# Antibody Fv design against a HicB-like antitoxin

The target is a bacterial protein containing a HicB-like antitoxin domain.

Target sequence: MKEYHINIFYSEEDGGYIADIPDLDSCSAFGATPEEALREVERAKAAWIEAAKEAGKPIPPPRYRPVIYQVGR

Starting Fv, with heavy (HC) and light (LC) chains each numbered sequentially: VH: EVQLVESGAEVKKPGSSVKVSCKASGGSFYKYTVSWVRQAPGQGLEWMGRIILMFDSTRYAQKFQGRVTITADESTSTAYMELSSLRSEDTAVYYCARNDMPIGAGALAYWGQGTTVTVSS VL: QSALTQPASVSGSLGQSVTISCTGTSSDVGGYDVRSWYQQHPGKAPNLMIYDTTRASGVSNRFSGSKSGNTASLTISGLQAEDEADYYCSSIRYALYAVFGGGTKLTVL

Predicted structure:
């Protein structure tokens, strides 16, 4: 089973951590800690997928790949 | 076809509270995001907050944090927005809106007709 | 304090084309990505016109949306009198909250 990529980062504007799933439109969550944000986005992912199934909407496959930069000399 | 019908116009005194309702027909709110957007006379659209009932999740614009409460009742397909400690600058038309895609996806495709709230002494 | 910048007004003549711009921020993590356009006639609720590049149901093909970098554009071709309205762009920030641009009043000359 393929897994969706999850981005977790601190947002100074929002004063906490955002967890985002790039392959699922607007599937994200907020937490005061990275662990809380992750827990909340996993809930959001499950609900997003279930709601899409109930609405008969397509569920995008996990396709996102993080880019690894080579920082220049 | 989803239609959103809001409660009637309100005239309120400063310092009081108002609670506007938004009832969906032809659909429900459960798996969708319901947003509240207001518009003061001659001004632009201002997002106030939203609820995702399926998550029991609310978020409010910082400007309204502490004064706004958004709730919803799945059994009646009705959302509510309550704004407390009213001031004259809260005079506006208050809209409810629902996304066309589940869980915050998509855009605000369905709008209520707007509820005029007038705050005056 | 809007994260989305629109011109306050634009004008165009009947039958001409007009473009309304909206500048957000990067679609990278933490940005404000412009996703939708709304039309509002006086005294009426806003009406969804465009989400990303897709017209909402019932919207004339004279309306089109595009995006280049951080700037989204709504183009209205073949201007008609009824196109005179206020137009708002919008962004959804991580399903946490939405923002609207300040609005653009379109005048049809």
């Amino acid at each position: 089973m393929k897994e969706y990529h999850i981005n977790i980062f601190y947002s100074e504007e929002d004063g906490g951590y955002i967890a985002d799933i790039p392959d699922l439109d607007s599937c994200s969550a907020f937490g005061a800690t990275p662990e809380e944000a992750l827990r909340e986005v996993e809930r959001a992912k499950a609900a997003w997928i279930e709601a899409a199934k109930e609405a008969g909407k397509p569920i995008p496959p996990p396709r996102y790949r993080p880019v690894i930069y080579q920082v220049g000399r | 076809e989803v239609q959103l019908v809001e409660s009637g116009a309100e005239v309120k005194k400063p310092g009081s509270s108002v609670k506007v309702s938004c009832k969906a027909s032809g659909g429900s709110f459960y798996k969708y995001t319901v947003s509240w957007v207001r518009q003061a006379p001659g001004q632009g659209l201002e997002w106030m907050g939203r609820i995702i009932l399926m998550f029991d999740s609310t978020r409010y614009a910082q400007k309204f944090q502490g004064r706004v409460t958004i709730t919803a009742d799945e059994s009646t397909s009705t959302a509510y927005m309550e704004l407390s400690s009213l001031r004259s600058e809260d005079t506006a038309v208050y809209y409810c809106a629902r996304n066309d895609m589940p869980i915050g996806a998509g855009a605000l495709a369905y709008w209520g007709q707007g509820t005029t709230v007038t705050v005056s002494s | 304090q809007s994260a989305l910048t629109q011109p306050a007004s634009v004008s165009g003549s009947l039958g001409q084309s007009v473009t309304i711009s909206c500048t957000g921020t990067s679609s990278d993590v933490g940005g404000y990505d412009v996703r939708s356009w709304y039309q509002q006639h006086p005294g009426k609720a806003p009406n969804l016109m465009i989400y990303d590049t897709t017209r909402a149901s019932g919207v004339s093909n004279r309306f089109s949306g595009s995006k280049s970098g951080n700037t989204a554009s709504l183009t209205i071709s073949g201007l008609q009198a009824e196109d005179e309205a206020d137009y708002y762009c919008s962004s959804i920030r991580y399903a946490l909250y939405a923002v609207f641009g300040g609005g653009t009043k379109l005048t049809v000359l």

All structures and binding effects described here are computed, and none is measured.

## CDR-H2, CDR-H3 and the light-chain contacts

There is reason to expect that swapping HC Phe55 to Arg and HC Arg59 to Asp weakens binding. In the starting design, which serves as the reference, HC Phe55 of CDR-H2 rests on target helix residues Arg43, Ala44 and Ala47, while HC Arg59 grazes target Phe30. The variant has no reliable pose. A positive charge beside target Arg43 may be a poor fit, but either swap could be responsible.

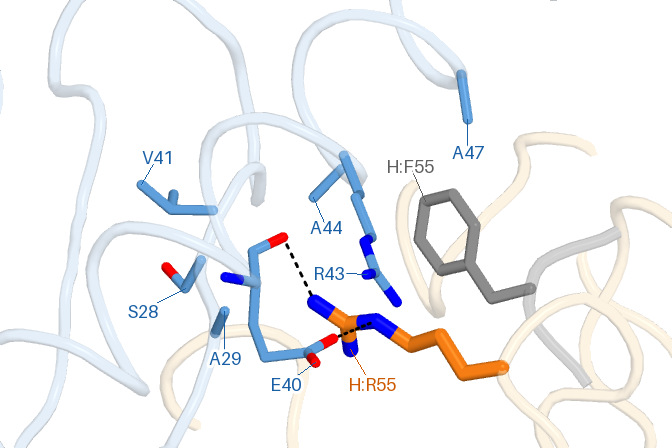
HC Phe55 to Arg near target Arg43, Ala44 and Ala47, with the old side chain gray, the new one orange and the target blue. The close-ups each come from a single predicted structure, whose polar contacts are dashed; the discussion ignores those that don't recur across predictions.

The variant with HC Ile103 to Leu and LC Leu96 to Phe is predicted to bind about as well as the reference. In CDR-H3, leucine keeps the contact with target Ala47 and adds Trp48. In CDR-L3, phenylalanine lies against target Ser26 instead of Phe30. LC Tyr94 trades its backbone hydrogen bond to target Ser28 for hydrogen bonds to Ser11 and Asp14. Neither swap is kept.

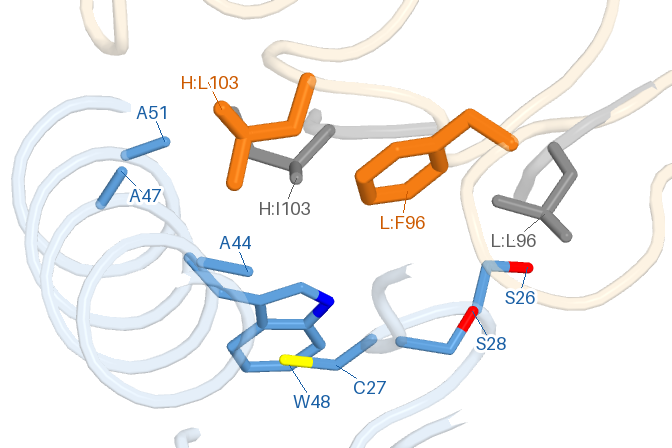
HC Ile103 to Leu and LC Leu96 to Phe, with target Ser26, Ala47 and Trp48.

For HC Phe55 to Trp with LC Arg93 to Leu, the predicted effect on binding is unfavorable. LC Arg93 in CDR-L3 forms salt bridges with target Glu13 and Asp14, which leucine cannot replace, and tryptophan may be too bulky against the helix. The variant's placement is uncertain, so both explanations are inferences.

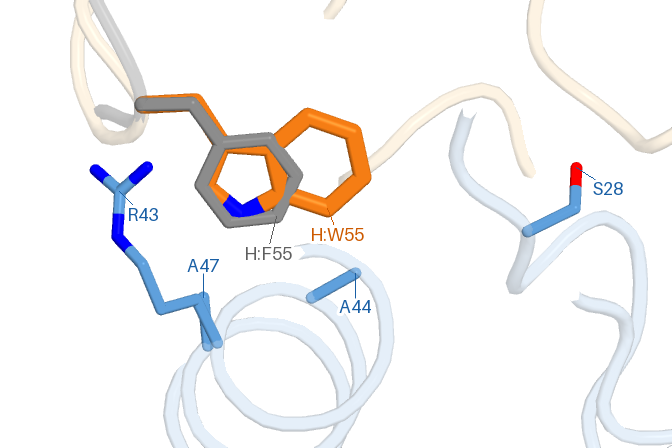
HC Phe55 to Trp, overlaid on the reference pose, with target Arg43, Ala44 and Ala47.

Swapping HC Phe55 to Met and LC Tyr32 to Lys is expected to make binding neither stronger nor weaker. LC Tyr32 in CDR-L1 hydrogen-bonds to target Glu13. Lysine could also suit that acid, and methionine keeps the CDR-H2 site hydrophobic, but there is no dependable structure to confirm either idea. The reference stays.

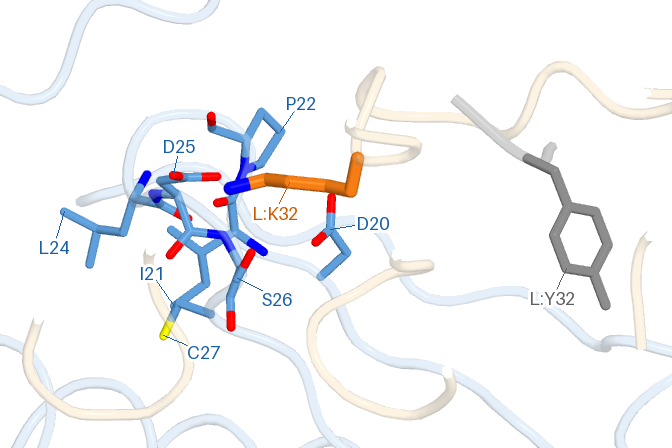
LC Tyr32 to Lys, overlaid on the reference pose, with target Asp20, Asp25 and Ser26.

The variant carrying HC Ile103 to Val and LC Arg35 to Ala is modelled as a poorer binder. In the reference, HC Ile103 touches target Ala47, and LC Arg35 in CDR-L1 pairs with target Asp25. Losing that salt bridge is a plausible cost, although the swaps come together and the new contacts are unresolved.

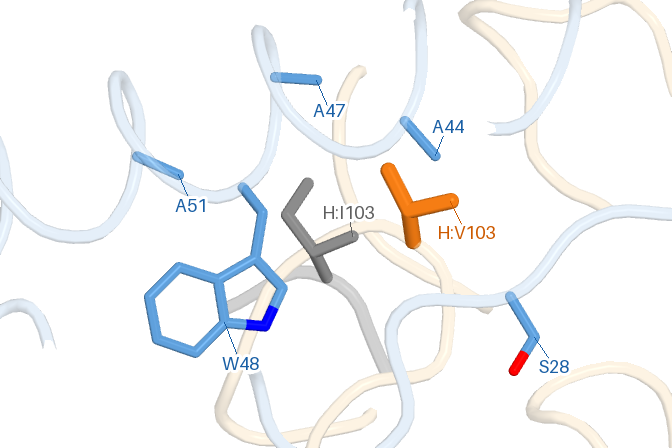
HC Ile103 to Val, with target Ala47, Trp48 and Ala51.

## Heavy-chain loops along the target helix

For HC Lys31 to Gly with LC Ala95 to Gly, the computed effect on binding is roughly nil. HC Lys31 in CDR-H1 lies against target Ala51, and LC Ala95 in CDR-L3 against target Ser26. The glycines only brush these partners. New packing of HC Met54 on target Glu50 and LC Leu96 on target Ala29 may compensate. Neither swap is retained.

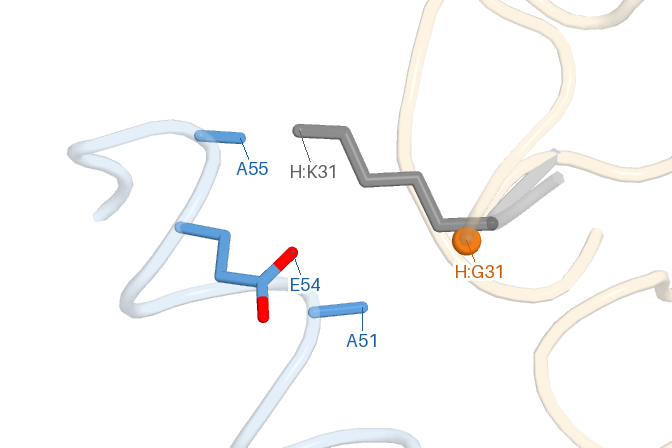
HC Lys31 to Gly, with target Ala51, Glu54 and Ala55.

There is reason to expect that HC Tyr30 to Arg with HC Phe55 to Leu makes binding much stronger. Leucine covers target Arg43, Ala44 and Ala47 as phenylalanine does, and adds a backbone hydrogen bond to Arg43. HC Met54 also reaches target Glu50. Neither residue at HC position 30, in CDR-H1, makes a steady contact here. The smaller leucine may seat its loop better, but the gain belongs to the pair. This variant becomes the reference.

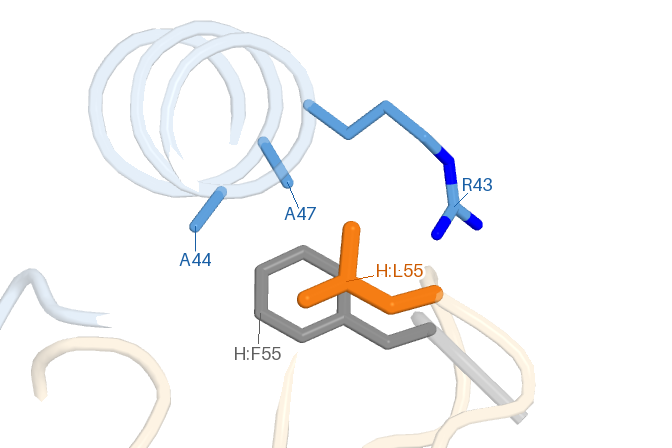
HC Phe55 to Leu, with target Arg43, Ala44 and Ala47.

The variant with HC Leu55 to Phe and LC Ala95 to Gly is predicted to be a far weaker binder. It puts the ring back at the helix-facing site and trims LC Ala95, which in the reference touches target Ser26 and makes a backbone hydrogen bond to Ser28. No trustworthy pose emerges. Since the same glycine is tolerated in an earlier pairing, suspicion falls on the loss of leucine.

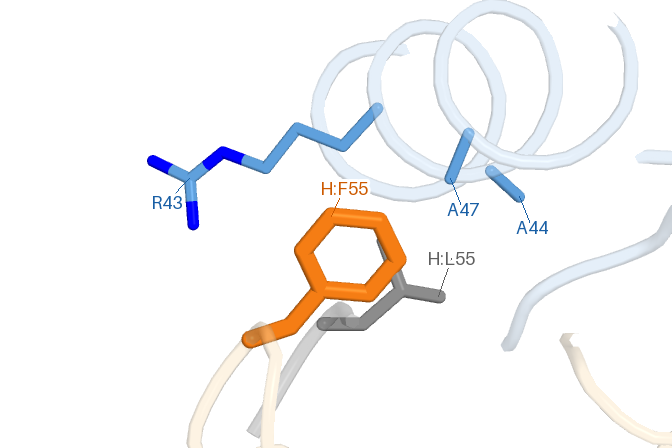
HC Leu55 to Phe, with target Arg43, Ala44 and Ala47.

For HC Pro102 to Tyr alone, the predicted effect on binding is strongly unfavorable. This CDR-H3 proline sits against target Trp48, and the variant cannot be placed with confidence. Proline is compact and restricts the backbone, so tyrosine may both crowd the site and alter the loop's shape.

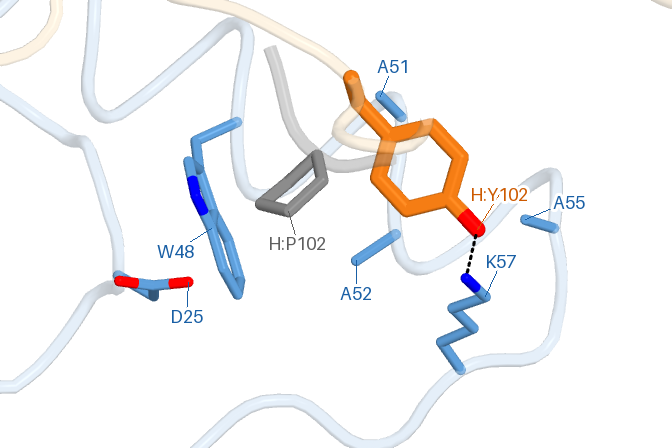
HC Pro102 to Tyr, with target Trp48, Ala51, Ala52 and Lys57.

Swapping HC Lys31 to Ile is expected to strengthen binding. Lysine contacts target Ala51 and Glu54, and isoleucine extends this to Ala55. A branched hydrophobic side chain probably suits this alanine-rich helix face. Nearby, target Glu54 gains a hydrogen bond from HC Ser28 and a salt bridge from HC Arg30, although LC Ala95 loses its backbone bond to target Ser28. The variant becomes the reference.

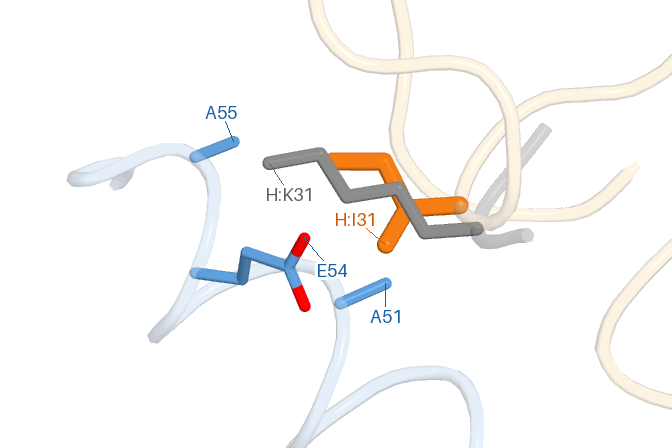
HC Lys31 to Ile, with target Ala51, Glu54 and Ala55.

## The target strands and CDR-H3

The LC Tyr94 to Ile variant is modelled as a weaker binder. The CDR-L3 tyrosine spans target strand residues Phe9, Ile18 and Asp20, with a backbone hydrogen bond to Ser28. Isoleucine retains only Phe9 and Ile18, and neighboring LC Arg93 loses its hydrogen bond to target Ser11. This surface seems to call for a broad ring.

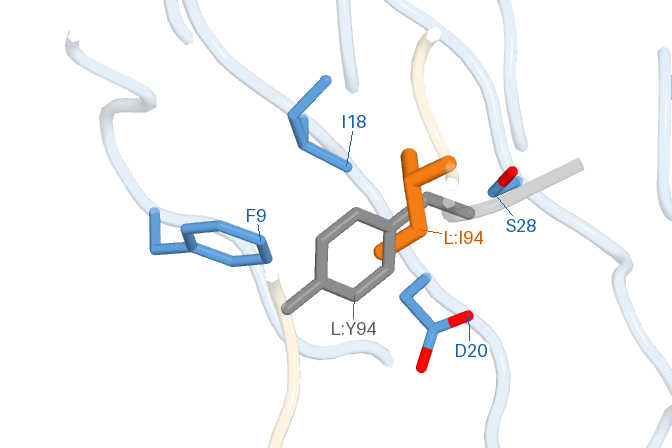
LC Tyr94 to Ile, with target Phe9, Ile18, Asp20 and Ser28.

For HC Ile103 to Val with LC Ile92 to Thr, the computed effect on binding is favorable. Valine keeps target Ala47 and Trp48 but gives up Ala51, while LC position 92 in CDR-L3 has no stable target contact before or after. Elsewhere, LC Ser27 gains a hydrogen bond to target Glu13 and LC Asp28 to the backbone of target Glu12, while LC Tyr94 loses its bond to target Ser28. The benefit may be indirect and cannot be assigned to either swap. Both enter the reference.

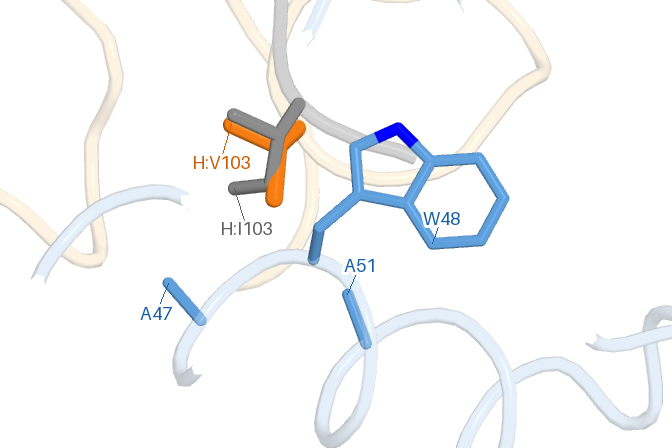
HC Ile103 to Val, with target Ala47, Trp48 and Ala51.

There is reason to expect that LC Val29 to Ile leaves binding about the same. The CDR-L1 valine touches target Phe9 and Ser11, whereas isoleucine touches only Phe9. The hydrogen bonds from LC Ser27 and LC Asp28 to the target loop also disappear, which suggests that they contribute little. Valine stays.

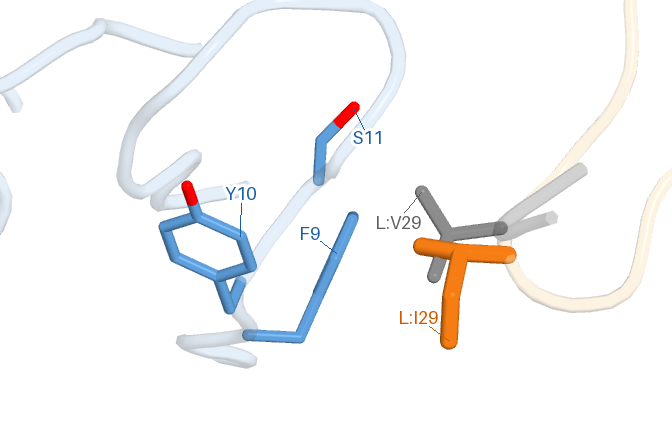
LC Val29 to Ile, with target Phe9, Tyr10 and Ser11.

The LC Tyr94 to Leu variant is predicted to be a poorer binder. Leucine holds target Ile18 but loses Phe9 and Asp20. The backbone bond to target Ser28 returns, as does the salt bridge from LC Arg93 to target Glu13, without making up the difference. As with isoleucine, an aliphatic side chain appears unable to replace tyrosine's coverage.

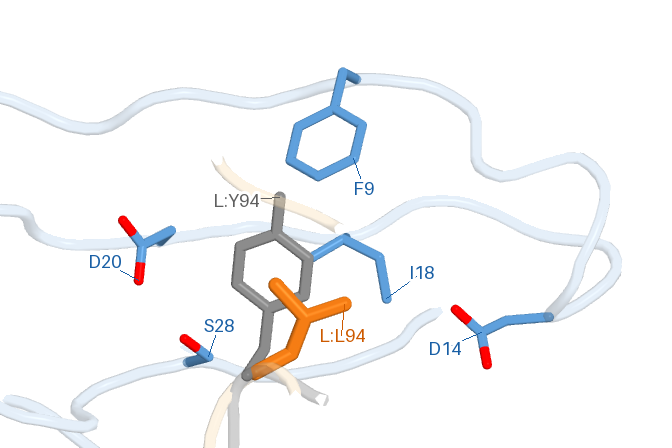
LC Tyr94 to Leu, with target Phe9, Ile18, Asp20 and Ser28.

For HC Pro102 to Ile with LC Tyr94 to Gly, the predicted effect on binding is strongly unfavorable. The proline now nestles among target Trp48, Ala51, Ala52 and Lys57, while isoleucine merely grazes Lys57. Glycine abandons the tyrosine's strand contacts and only skims target Ser26 and Ser28. LC Tyr32 picks up target Phe9 and Ile18, but the packing lost on the helix and strands probably outweighs this.

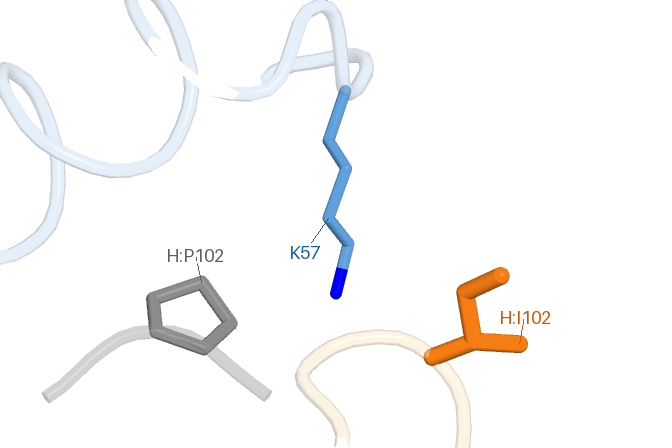
HC Pro102 to Ile near target Lys57, with the reference binder overlaid on the variant's pose.

## The ends of the helix patch

Swapping HC Arg30 to His is expected to make binding neither stronger nor weaker. Arginine forms salt bridges with target Glu50 and Glu54, and histidine replaces them with a hydrogen bond to Glu54. A polar partner may be enough here, even without a full positive charge. Arginine stays.

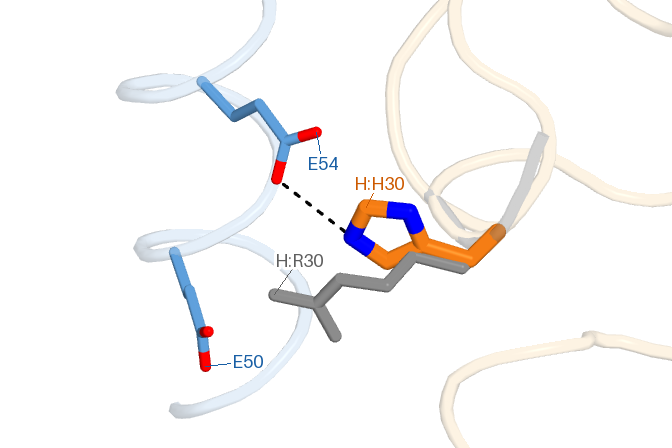
HC Arg30 to His, with target Glu50 and Glu54.

The HC Leu55 to Trp variant is modelled as a weaker binder. Tryptophan keeps the backbone hydrogen bond to target Arg43 and still covers Ala44 and Ala47, but no longer packs against Arg43. In CDR-H3, HC Pro102, Val103 and Ala105 lose contact with target Ala52, Ala47 and Asp25, respectively. The large ring may push the neighboring loop out of position.

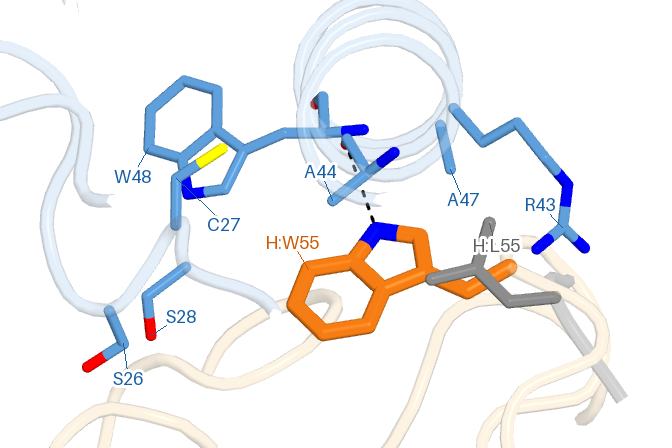
HC Leu55 to Trp, with target Arg43, Ala44, Ala47 and Trp48.

For HC Leu55 to Phe with HC Val103 to Ile, the computed effect on binding is unfavorable. Phenylalanine makes the same contacts as leucine, including the backbone bond to target Arg43, so that bond is not special to leucine. Isoleucine regains target Ala51, and HC Pro102 loses target Ala52. These small changes do not clearly explain the result, though the combined bulk may fit less well.

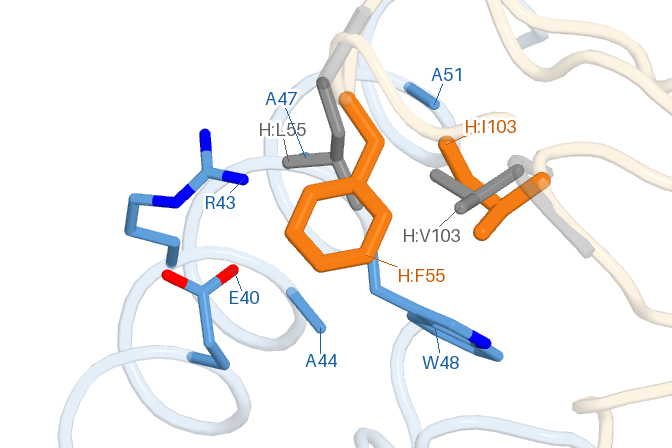
HC Leu55 to Phe and HC Val103 to Ile, with target Arg43, Ala47, Trp48 and Ala51.

## The whole interface

The best design carries HC Tyr30 to Arg, HC Lys31 to Ile, HC Phe55 to Leu, HC Ile103 to Val and LC Ile92 to Thr. It is predicted to bind far better than the starting Fv, and its interface is modelled with confidence.

Final sequence: VH: EVQLVESGAEVKKPGSSVKVSCKASGGSFRIYTVSWVRQAPGQGLEWMGRIILMLDSTRYAQKFQGRVTITADESTSTAYMELSSLRSEDTAVYYCARNDMPVGAGALAYWGQGTTVTVSS VL: QSALTQPASVSGSLGQSVTISCTGTSSDVGGYDVRSWYQQHPGKAPNLMIYDTTRASGVSNRFSGSKSGNTASLTISGLQAEDEADYYCSSTRYALYAVFGGGTKLTVL

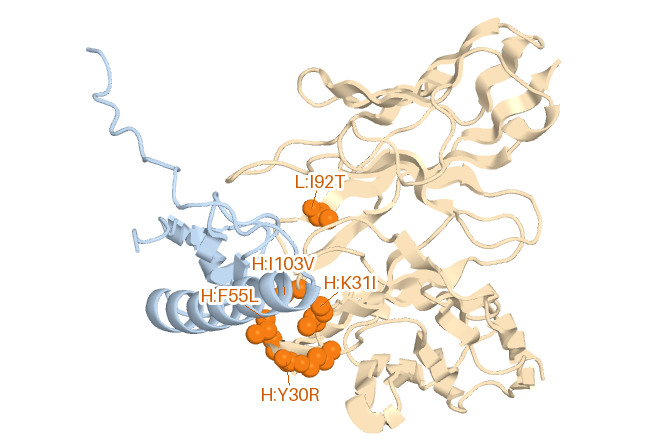
The final complex, with the target pale blue, the binder pale orange and side chains that differ from the start as orange spheres.

Along the target helix from Arg43 to Ala55, the predictions favor compact hydrophobic side chains: HC Ile31, Leu55, Pro102 and Val103. Single swaps support the first three, while valine is tested only in pairs, with mixed outcomes. At HC position 30, either arginine or histidine can serve as a partner for target Glu54.

On the target strands, the predictions favor the broad aromatic ring of LC Tyr94 over target Phe9, Ile18 and Asp20. They also lean toward keeping LC Arg35 and LC Arg93 opposite target Asp25 and Asp14, though that evidence comes from paired swaps with uncertain poses.

The changes they disfavor are aromatic bulk at HC position 55, larger replacements for HC Pro102, and aliphatic residues or glycine in place of LC Tyr94. Hydrogen bonds to target Ser28 and Glu13 come and go without tracking predicted binding, so close fit on the helix and strands appears the better guide.